Substitutions in a minibinder facing an arginine-rich helix

An arginine projects from a helix of nicotinate-nucleotide--dimethylbenzimidazole phosphoribosyltransferase from Eubacteriales into a cluster of acidic side chains on a 93-residue minibinder. All structures and effects described here come from computation, not experiment.

Target sequence: MTWKETLEKIQAGEETARAQALRRWDSLAKPLGSLGILEEAIVRIAALTGTAEVCLKNRALVVLCADNGVVSQGVSQSDASVTRAVTAALGNQSSTVNYMAQKVNCQVVPVDLGVLDFLGAPGVKNCRVRNGTGDISQGPAMTRAQCIQAIETGISLAQEAKETGASILLTGEMGIGNTTTSCAVASVLLGRDPGQLAGRGSGLSEEGFRRKVRAIRQAICRNAPDPGDPISVLQTVGGLDLAGLCGLCLGGAYVRLPVLLDGLIADVAALCAVRLRPQAADALLAGHVSAEPGAQWVLQALGLRGMIQAEMRLGEGTGAVAALPLLDLALAVYQSGHTFAQLGIEAYTPQ

Starting binder: SYEFADRLQKRLRRKFPGYRIFVFLDPAEEKDYDSDDIPNLLDLFVGLRPKEGGELLTFTLILHKNDLDDETLEELYEEVKEILEEWIEKLNQ

Backbone model:
Amino acid sequence: MTWKETLEKIQAGEETARAQALRRWDSLAKPLGSLGILEEAIVRIAALTGTAEVCLKNRALVVLCADNGVVSQGVSQSDASVTRAVTAALGNQSSTVNYMAQKVNCQVVPVDLGVLDFLGAPGVKNCRVRNGTGDISQGPAMTRAQCIQAIETGISLAQEAKETGASILLTGEMGIGNTTTSCAVASVLLGRDPGQLAGRGSGLSEEGFRRKVRAIRQAICRNAPDPGDPISVLQTVGGLDLAGLCGLCLGGAYVRLPVLLDGLIADVAALCAVRLRPQAADALLAGHVSAEPGAQWVLQALGLRGMIQAEMRLGEGTGAVAALPLLDLALAVYQSGHTFAQLGIEAYTPQ
Amino acid sequence: SYEFADRLQKRLRRKFPGYRIFVFLDPAEEKDYDSDDIPNLLDLFVGLRPKEGGELLTFTLILHKNDLDDETLEELYEEVKEILEEWIEKLNQ
């Protein structure tokens, strides 16, 4: 299915199911709205799936892996060998997110979109578009056709997850340099200077931070992307991981599968998806607010609030995985049957 | 500094609505200049492309940190405008 066909078929959440889920929350013997954004998350899932019977049993984290040519500008302390090593570790169930996912019964699906000089590894799905990307500070990351291929790969991955019984998708990525490409994409889409969006992250020196911000400014000027065309933005100043994540968000919206966003990188990719099709926003949940300054701006543009603020900055999907237990706790109350009627107490009314 | 670059960018976009235009200020790098005053210098990056696609124009101007005032903004606007108008005329030949 082409990306255009997918966009046309994405629909908003169902208001009948939303209303039913809200009424179920309000019937429970607790103060109205007292679980805050966790109640809202369950309501959004109900609206998306078209039923107040919410299920989160089968959970799949898709980790999109790609290298970014911008690392040649010294924007990261790590090089491309780290992307290869972590991608292989994800397949071997031995990366950080694999250990976390085990605790919450979440499947981890690592996908190679274009890890530099990667020959594959057990447990890693081969979806290679190209061998790394261009250095965005010198020219475009990829061709438009390659960007579309990465987006359509993400759409297909969401469809496969739904077909194999997933009830929720989680987003993850692995790609050295992708906070630089993410800030470039966010800067263009939000119309904000990269210096306002970029963080120092873990380990960046003052000089490293300056190189990162300068590389982003040069990338934007030297590509002059179209802010009104998110594909142009992803193609020129983005990356394969971002393009694939954008597709995963669109695919989730299409198959009515909730998509739990990890952090900044996933949030930026989701913003691209929403700018292509506003109705895709109804499939999205924000896992955490990452430590990057731009994360709050991107979430505000999405109309989302993160469930966790723990100053996490690892990636791989760890923020999304960490949010699953919160959803599980909220779902336990939602499904409890502990109503005002059962207790014989007068229900609260909205003030 | 962000506000200065943003103001210049907005004015240029209004003047040249058929073009995508980006303007940034960035601290000058020691490797690019032979000057004792580098810590006080800024690079003004400008990028311009026709919205329908085509050839990209990029260039850099130098500013002093102390020149981020309204008078300098007017002078820079006129200078950048002239550069862009000349370039646009060359494209139409």

That arginine, target R214, forms salt bridges with binder D26, E29, D32 and D43. Nearby, binder F22 and F24 cover a largely nonpolar patch around target I220. Each round is compared with the baseline, the best design so far.

Round 1 makes D26E+D43E, which is predicted to destabilize the complex. On the binder's first and second strands respectively, both glutamates still pair with target R214, but position 26 loses its salt bridge to target R217. The backbone hydrogen bond from binder P27 to R214 also disappears, as does the packing of binder F45 against R217. Since charge is conserved, the added length probably fits poorly at one or both positions. The baseline stands.

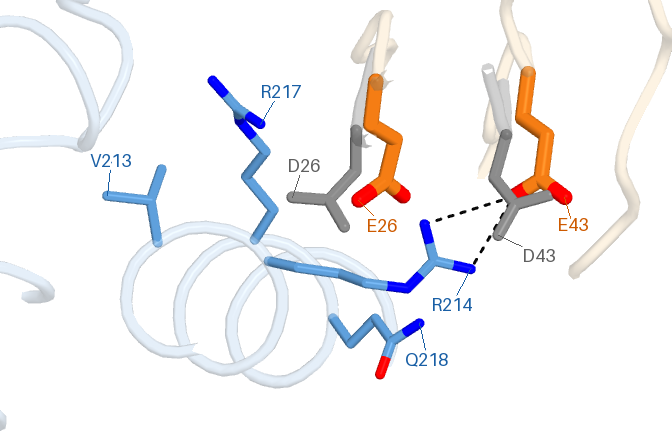
D26E+D43E beside target R214 and R217, with old side chains in gray, new ones in orange and target residues in blue. Only one of the repeated predictions is pictured each time, with dashes for its possible hydrogen bonds; the text follows the consensus of the predictions, so the two can differ.

In round 2, the mutant D43W+R49M is classified by the prediction as strongly affinity-reducing. In the baseline's second strand, D43 pairs with target R214 and R49 hydrogen-bonds to the backbone of target N223. The variant cannot be placed reliably on the target. Neither new side chain can reproduce the polar interaction it replaces, so either could be responsible, and both are dropped.

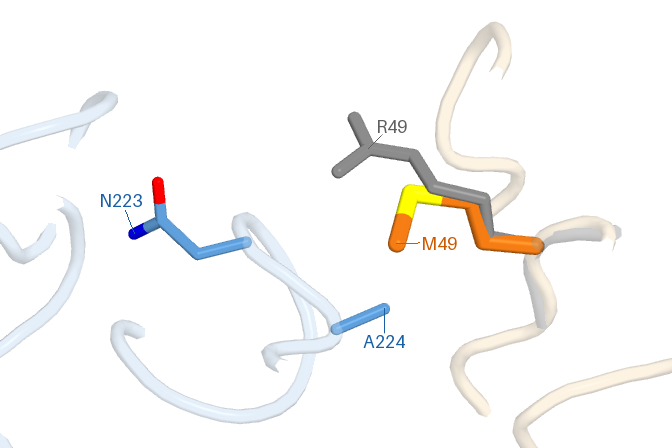
R49M laid onto the baseline pose, near target N223 and A224.

Round 3 flags F24D+A28Y as much looser than the baseline in the prediction. F24, on the first strand, lies against target D193, P194, R217, I220 and C221, whereas loop residue A28 only grazes target R210. No dependable complex emerges. Aspartate plausibly removes nonpolar packing and brings a like charge near D193, although tyrosine may contribute. Neither is kept.

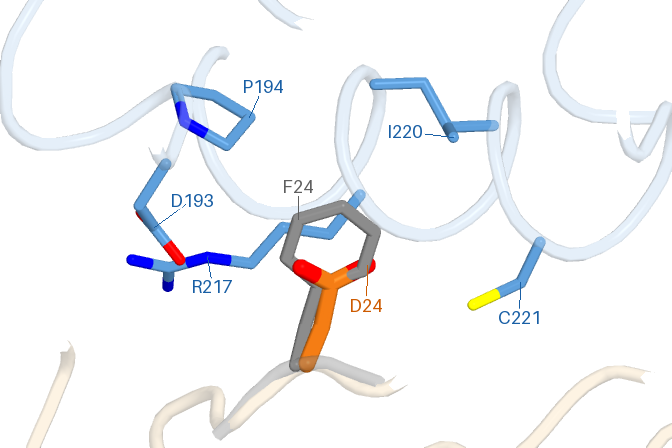
F24D laid onto the baseline pose, among target D193, P194, R217, I220 and C221.

If we introduce D26K+F45G in round 4, we see far looser predicted binding. Binder D26 pairs with target R214 and R217, and second-strand F45 rests against both and against target Q218. The variant's placement is uncertain, but lysine would be expected to repel the arginines, while glycine removes packing and may loosen the strand. The pair is discarded.

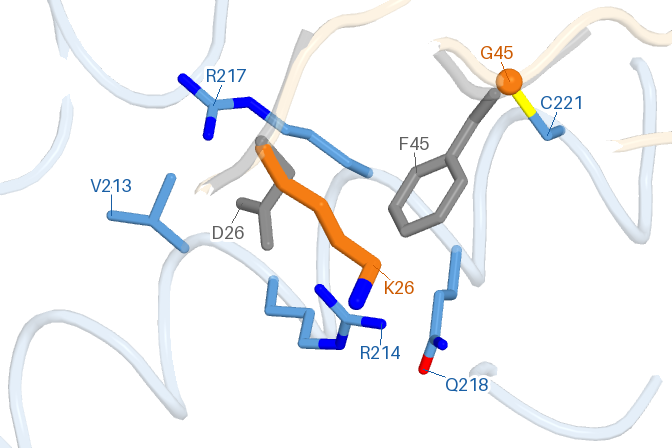
D26K+F45G laid onto the baseline pose, near target R214, R217 and Q218.

With F45M+E52A included in round 5, the binder is predicted to outbind the baseline. Methionine keeps the contacts with target R217 and Q218 and gives up the one with R214. Loop position 52 makes no lasting target contact before or after. A flexible side chain may fit this helix better than a rigid ring, but the two substitutions are not tested separately. Both enter the baseline.

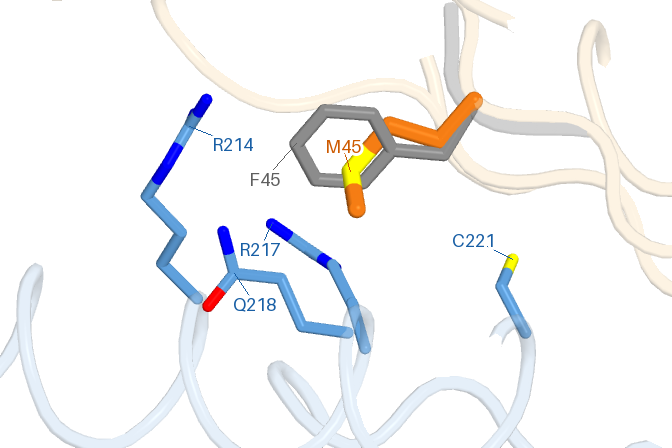
F45M beside target R214, R217, Q218 and C221.

The predicted outcome of L48A, in round 6, is a more stable complex. This second-strand leucine has no persistent contact with the target, and alanine only brushes target A224, so the contacts do not explain the gain. L48A is carried forward.

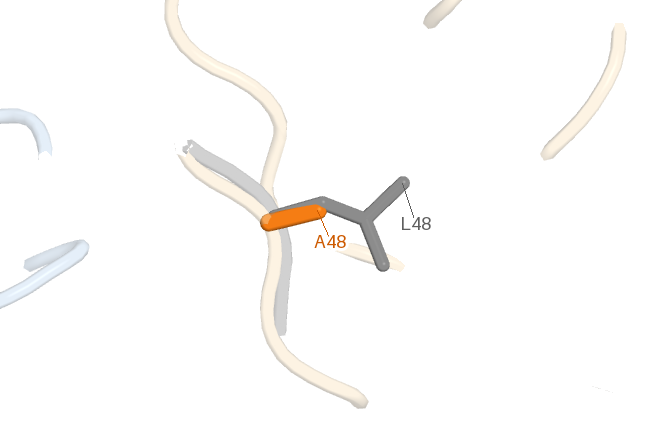
L48A, with no target residue close enough to be drawn.

Round 7 gives the mutant F22T+F24I, computed to be strongly affinity-reducing. In the baseline's first strand, F22 covers target I220, A224 and P225, next to the surface occupied by F24. The variant has no trustworthy bound arrangement. Smaller, beta-branched side chains probably leave this patch poorly covered, though the share of each is unknown. The baseline stays.

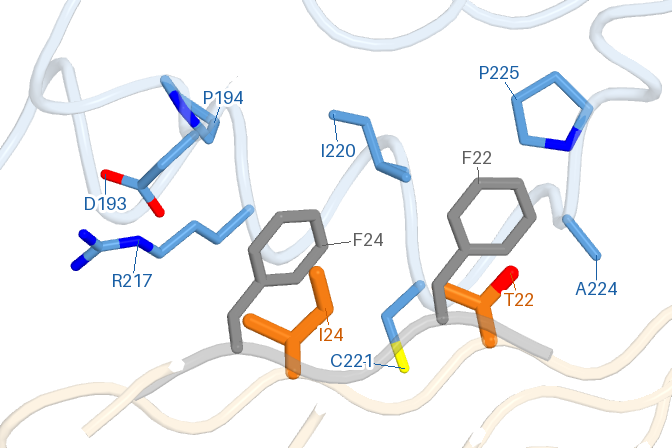
F22T+F24I near target P194, R217, I220, C221, A224 and P225.

Round 8 flags F22N as probably indistinguishable from the baseline in predicted affinity. Asparagine retains only the contact with target I220, while binder R49 comes to rest against target A224 and may compensate. The ring at position 22 thus appears dispensable, which casts suspicion on F24I in the previous round. F22N is not adopted.

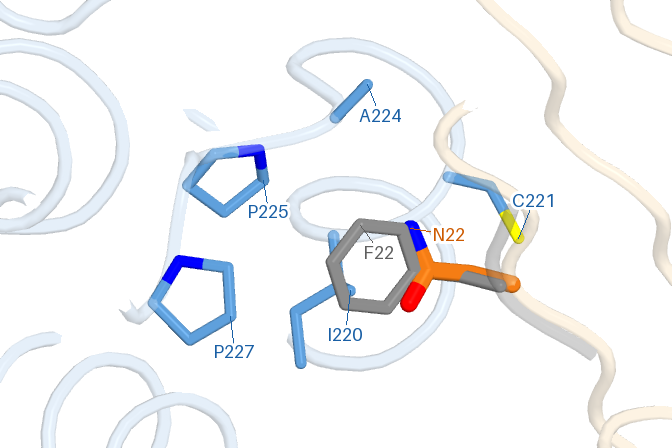
F22N beside target I220, A224 and P225.

If we introduce F24Q in round 9, modelled binding becomes far looser. No reliable complex is obtained, and this time the loss belongs to position 24 alone. Polar, flexible glutamine presumably cannot replace a broad ring lying against target P194, I220 and C221. That reading fits the variants containing F24D and F24I as well. F24 stays.

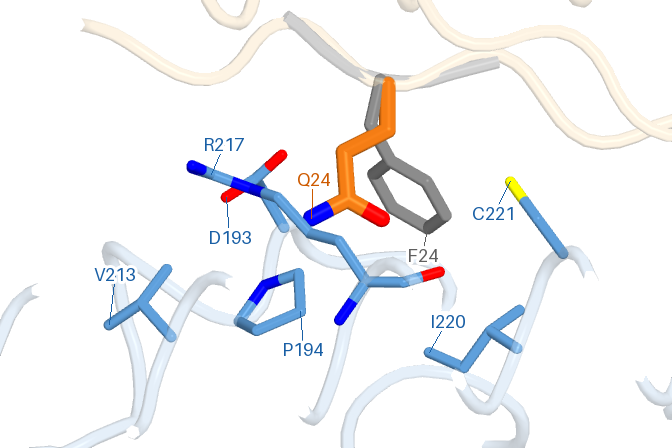
F24Q laid onto the baseline pose, among target P194, R217, I220 and C221.

With E29F included in round 10, the binder is expected to track the baseline closely. This loop position trades its salt bridge to target R214 for wider packing along target R210, R211 and R214. Binder A28 gains a backbone hydrogen bond to R210, while P27 loses its own to R214. Aromatic rings can lie against arginines, and the gains seem to offset the losses. E29 is retained.

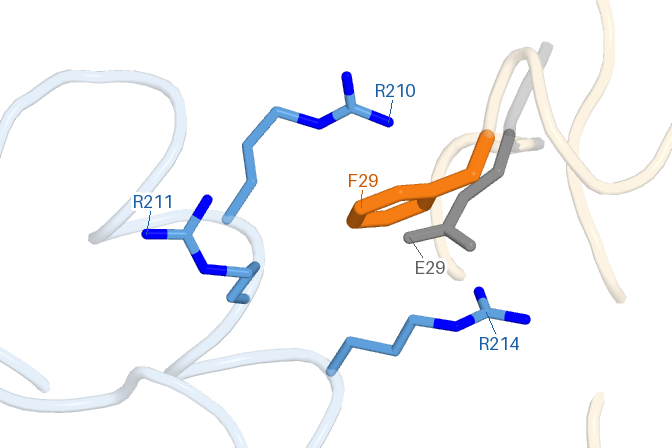
E29F beside target R210, R211 and R214.

Round 11 makes D43E+L56E, which destabilizes the modelled complex. Loop position 56 still lies against target R222 and adds a salt bridge to it, and E43 still pairs with target R214. Some packing is gained elsewhere, but binder P27 loses its hydrogen bond to R214, as in round 1. D43E is common to both rounds and is therefore suspect, although it is never isolated and round 10 tolerates losing that bond. Neither substitution is kept.

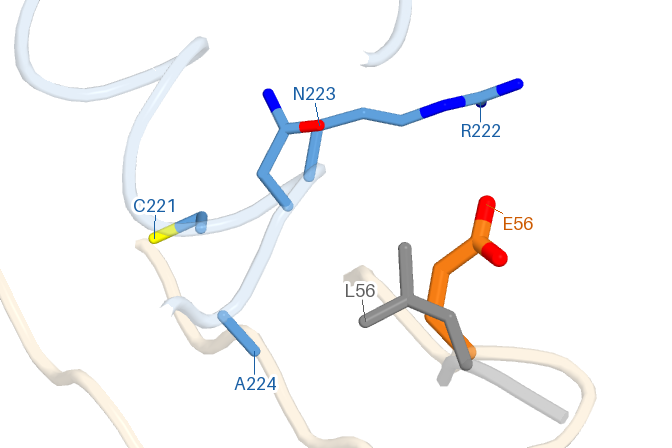
L56E beside target R222 and its neighbors.

In round 12, the mutant F22I+E29W is classified as affinity-reducing in the prediction. Isoleucine keeps target I220 and A224 and exchanges P225 for C221. Tryptophan gives up the salt bridge to target R214 but lies against it and R210, and binder A28 gains a backbone hydrogen bond to R210. Each position has tolerated another substitution, and the contacts offer no clear cause for the decline. The baseline stands.

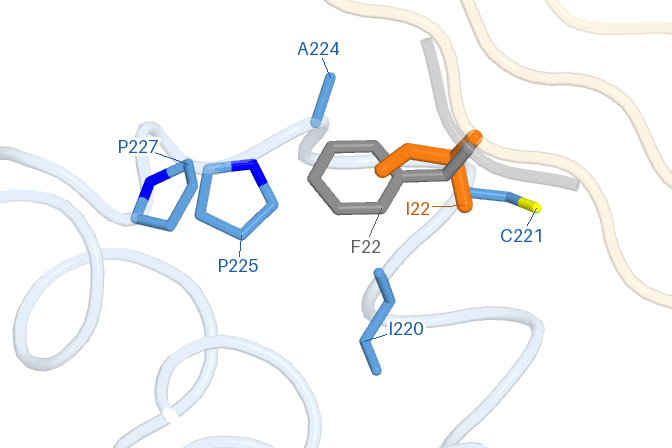
F22I near target I220, C221, A224 and P225.

Round 13 flags V46I as about equal to the baseline in computed affinity. Both side chains at this second-strand position only skim target C221, so an extra methyl group probably has little to act on. V46 remains.

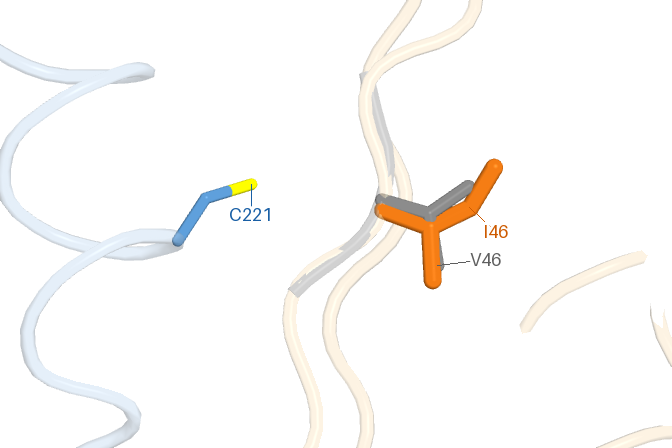
V46I beside target C221.

If we introduce R20F+L56S in round 14, we see tighter predicted binding. First-strand position 20 loses its hydrogen bond to the backbone of target A224, and the new ring rests on A224, D226 and P227. Serine 56 replaces packing against target R222 with a hydrogen bond to its backbone. Binder F22 also reaches target V188, and binder R49 now lies against A224 and hydrogen-bonds to its backbone. Better coverage of the proline-rich target loop, the new hydrogen bonds, or both may account for the gain. The pair is kept.

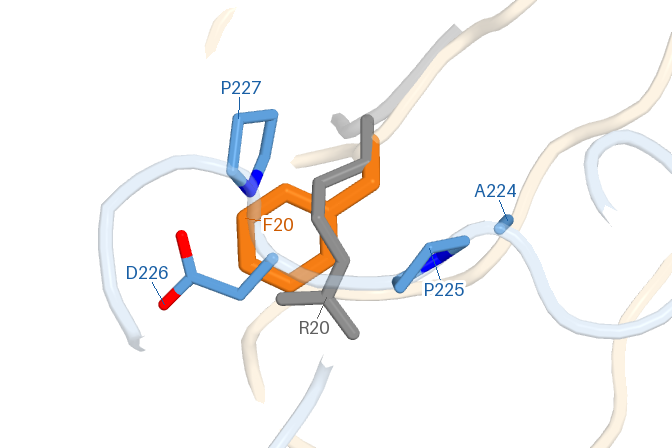
R20F beside target A224, P225, D226 and P227.

The best design overall carries R20F+F45M+L48A+E52A+L56S. Its interface is modelled with confidence, and it is predicted to bind far better than the starting binder.

Final binder: SYEFADRLQKRLRRKFPGYFIFVFLDPAEEKDYDSDDIPNLLDLMVGARPKAGGESLTFTLILHKNDLDDETLEELYEEVKEILEEWIEKLNQ

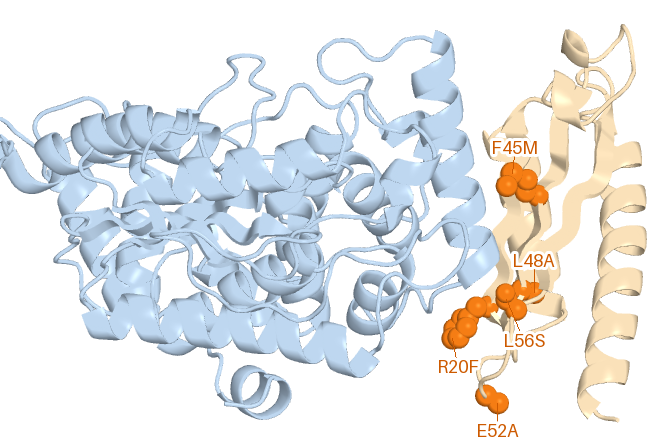
The final complex, with the target in pale blue, the binder in pale orange and side chains that differ from the start as orange spheres.

Against this target, the predictions favor phenylalanine at binder position 24, over target P194, I220 and C221, and short acidic side chains at 26 and 43, facing the arginines of the helix. They also favor alanine at 48, methionine at 45 together with alanine at 52, and phenylalanine at 20 together with serine at 56, with binder R49 retained against the target backbone. Positions 22, 29 and 46 each allow some variation. The predictions disfavor polar or smaller residues at 24 and, on the evidence of paired substitutions, longer, bulkier or positively charged replacements for the aspartates around target R214.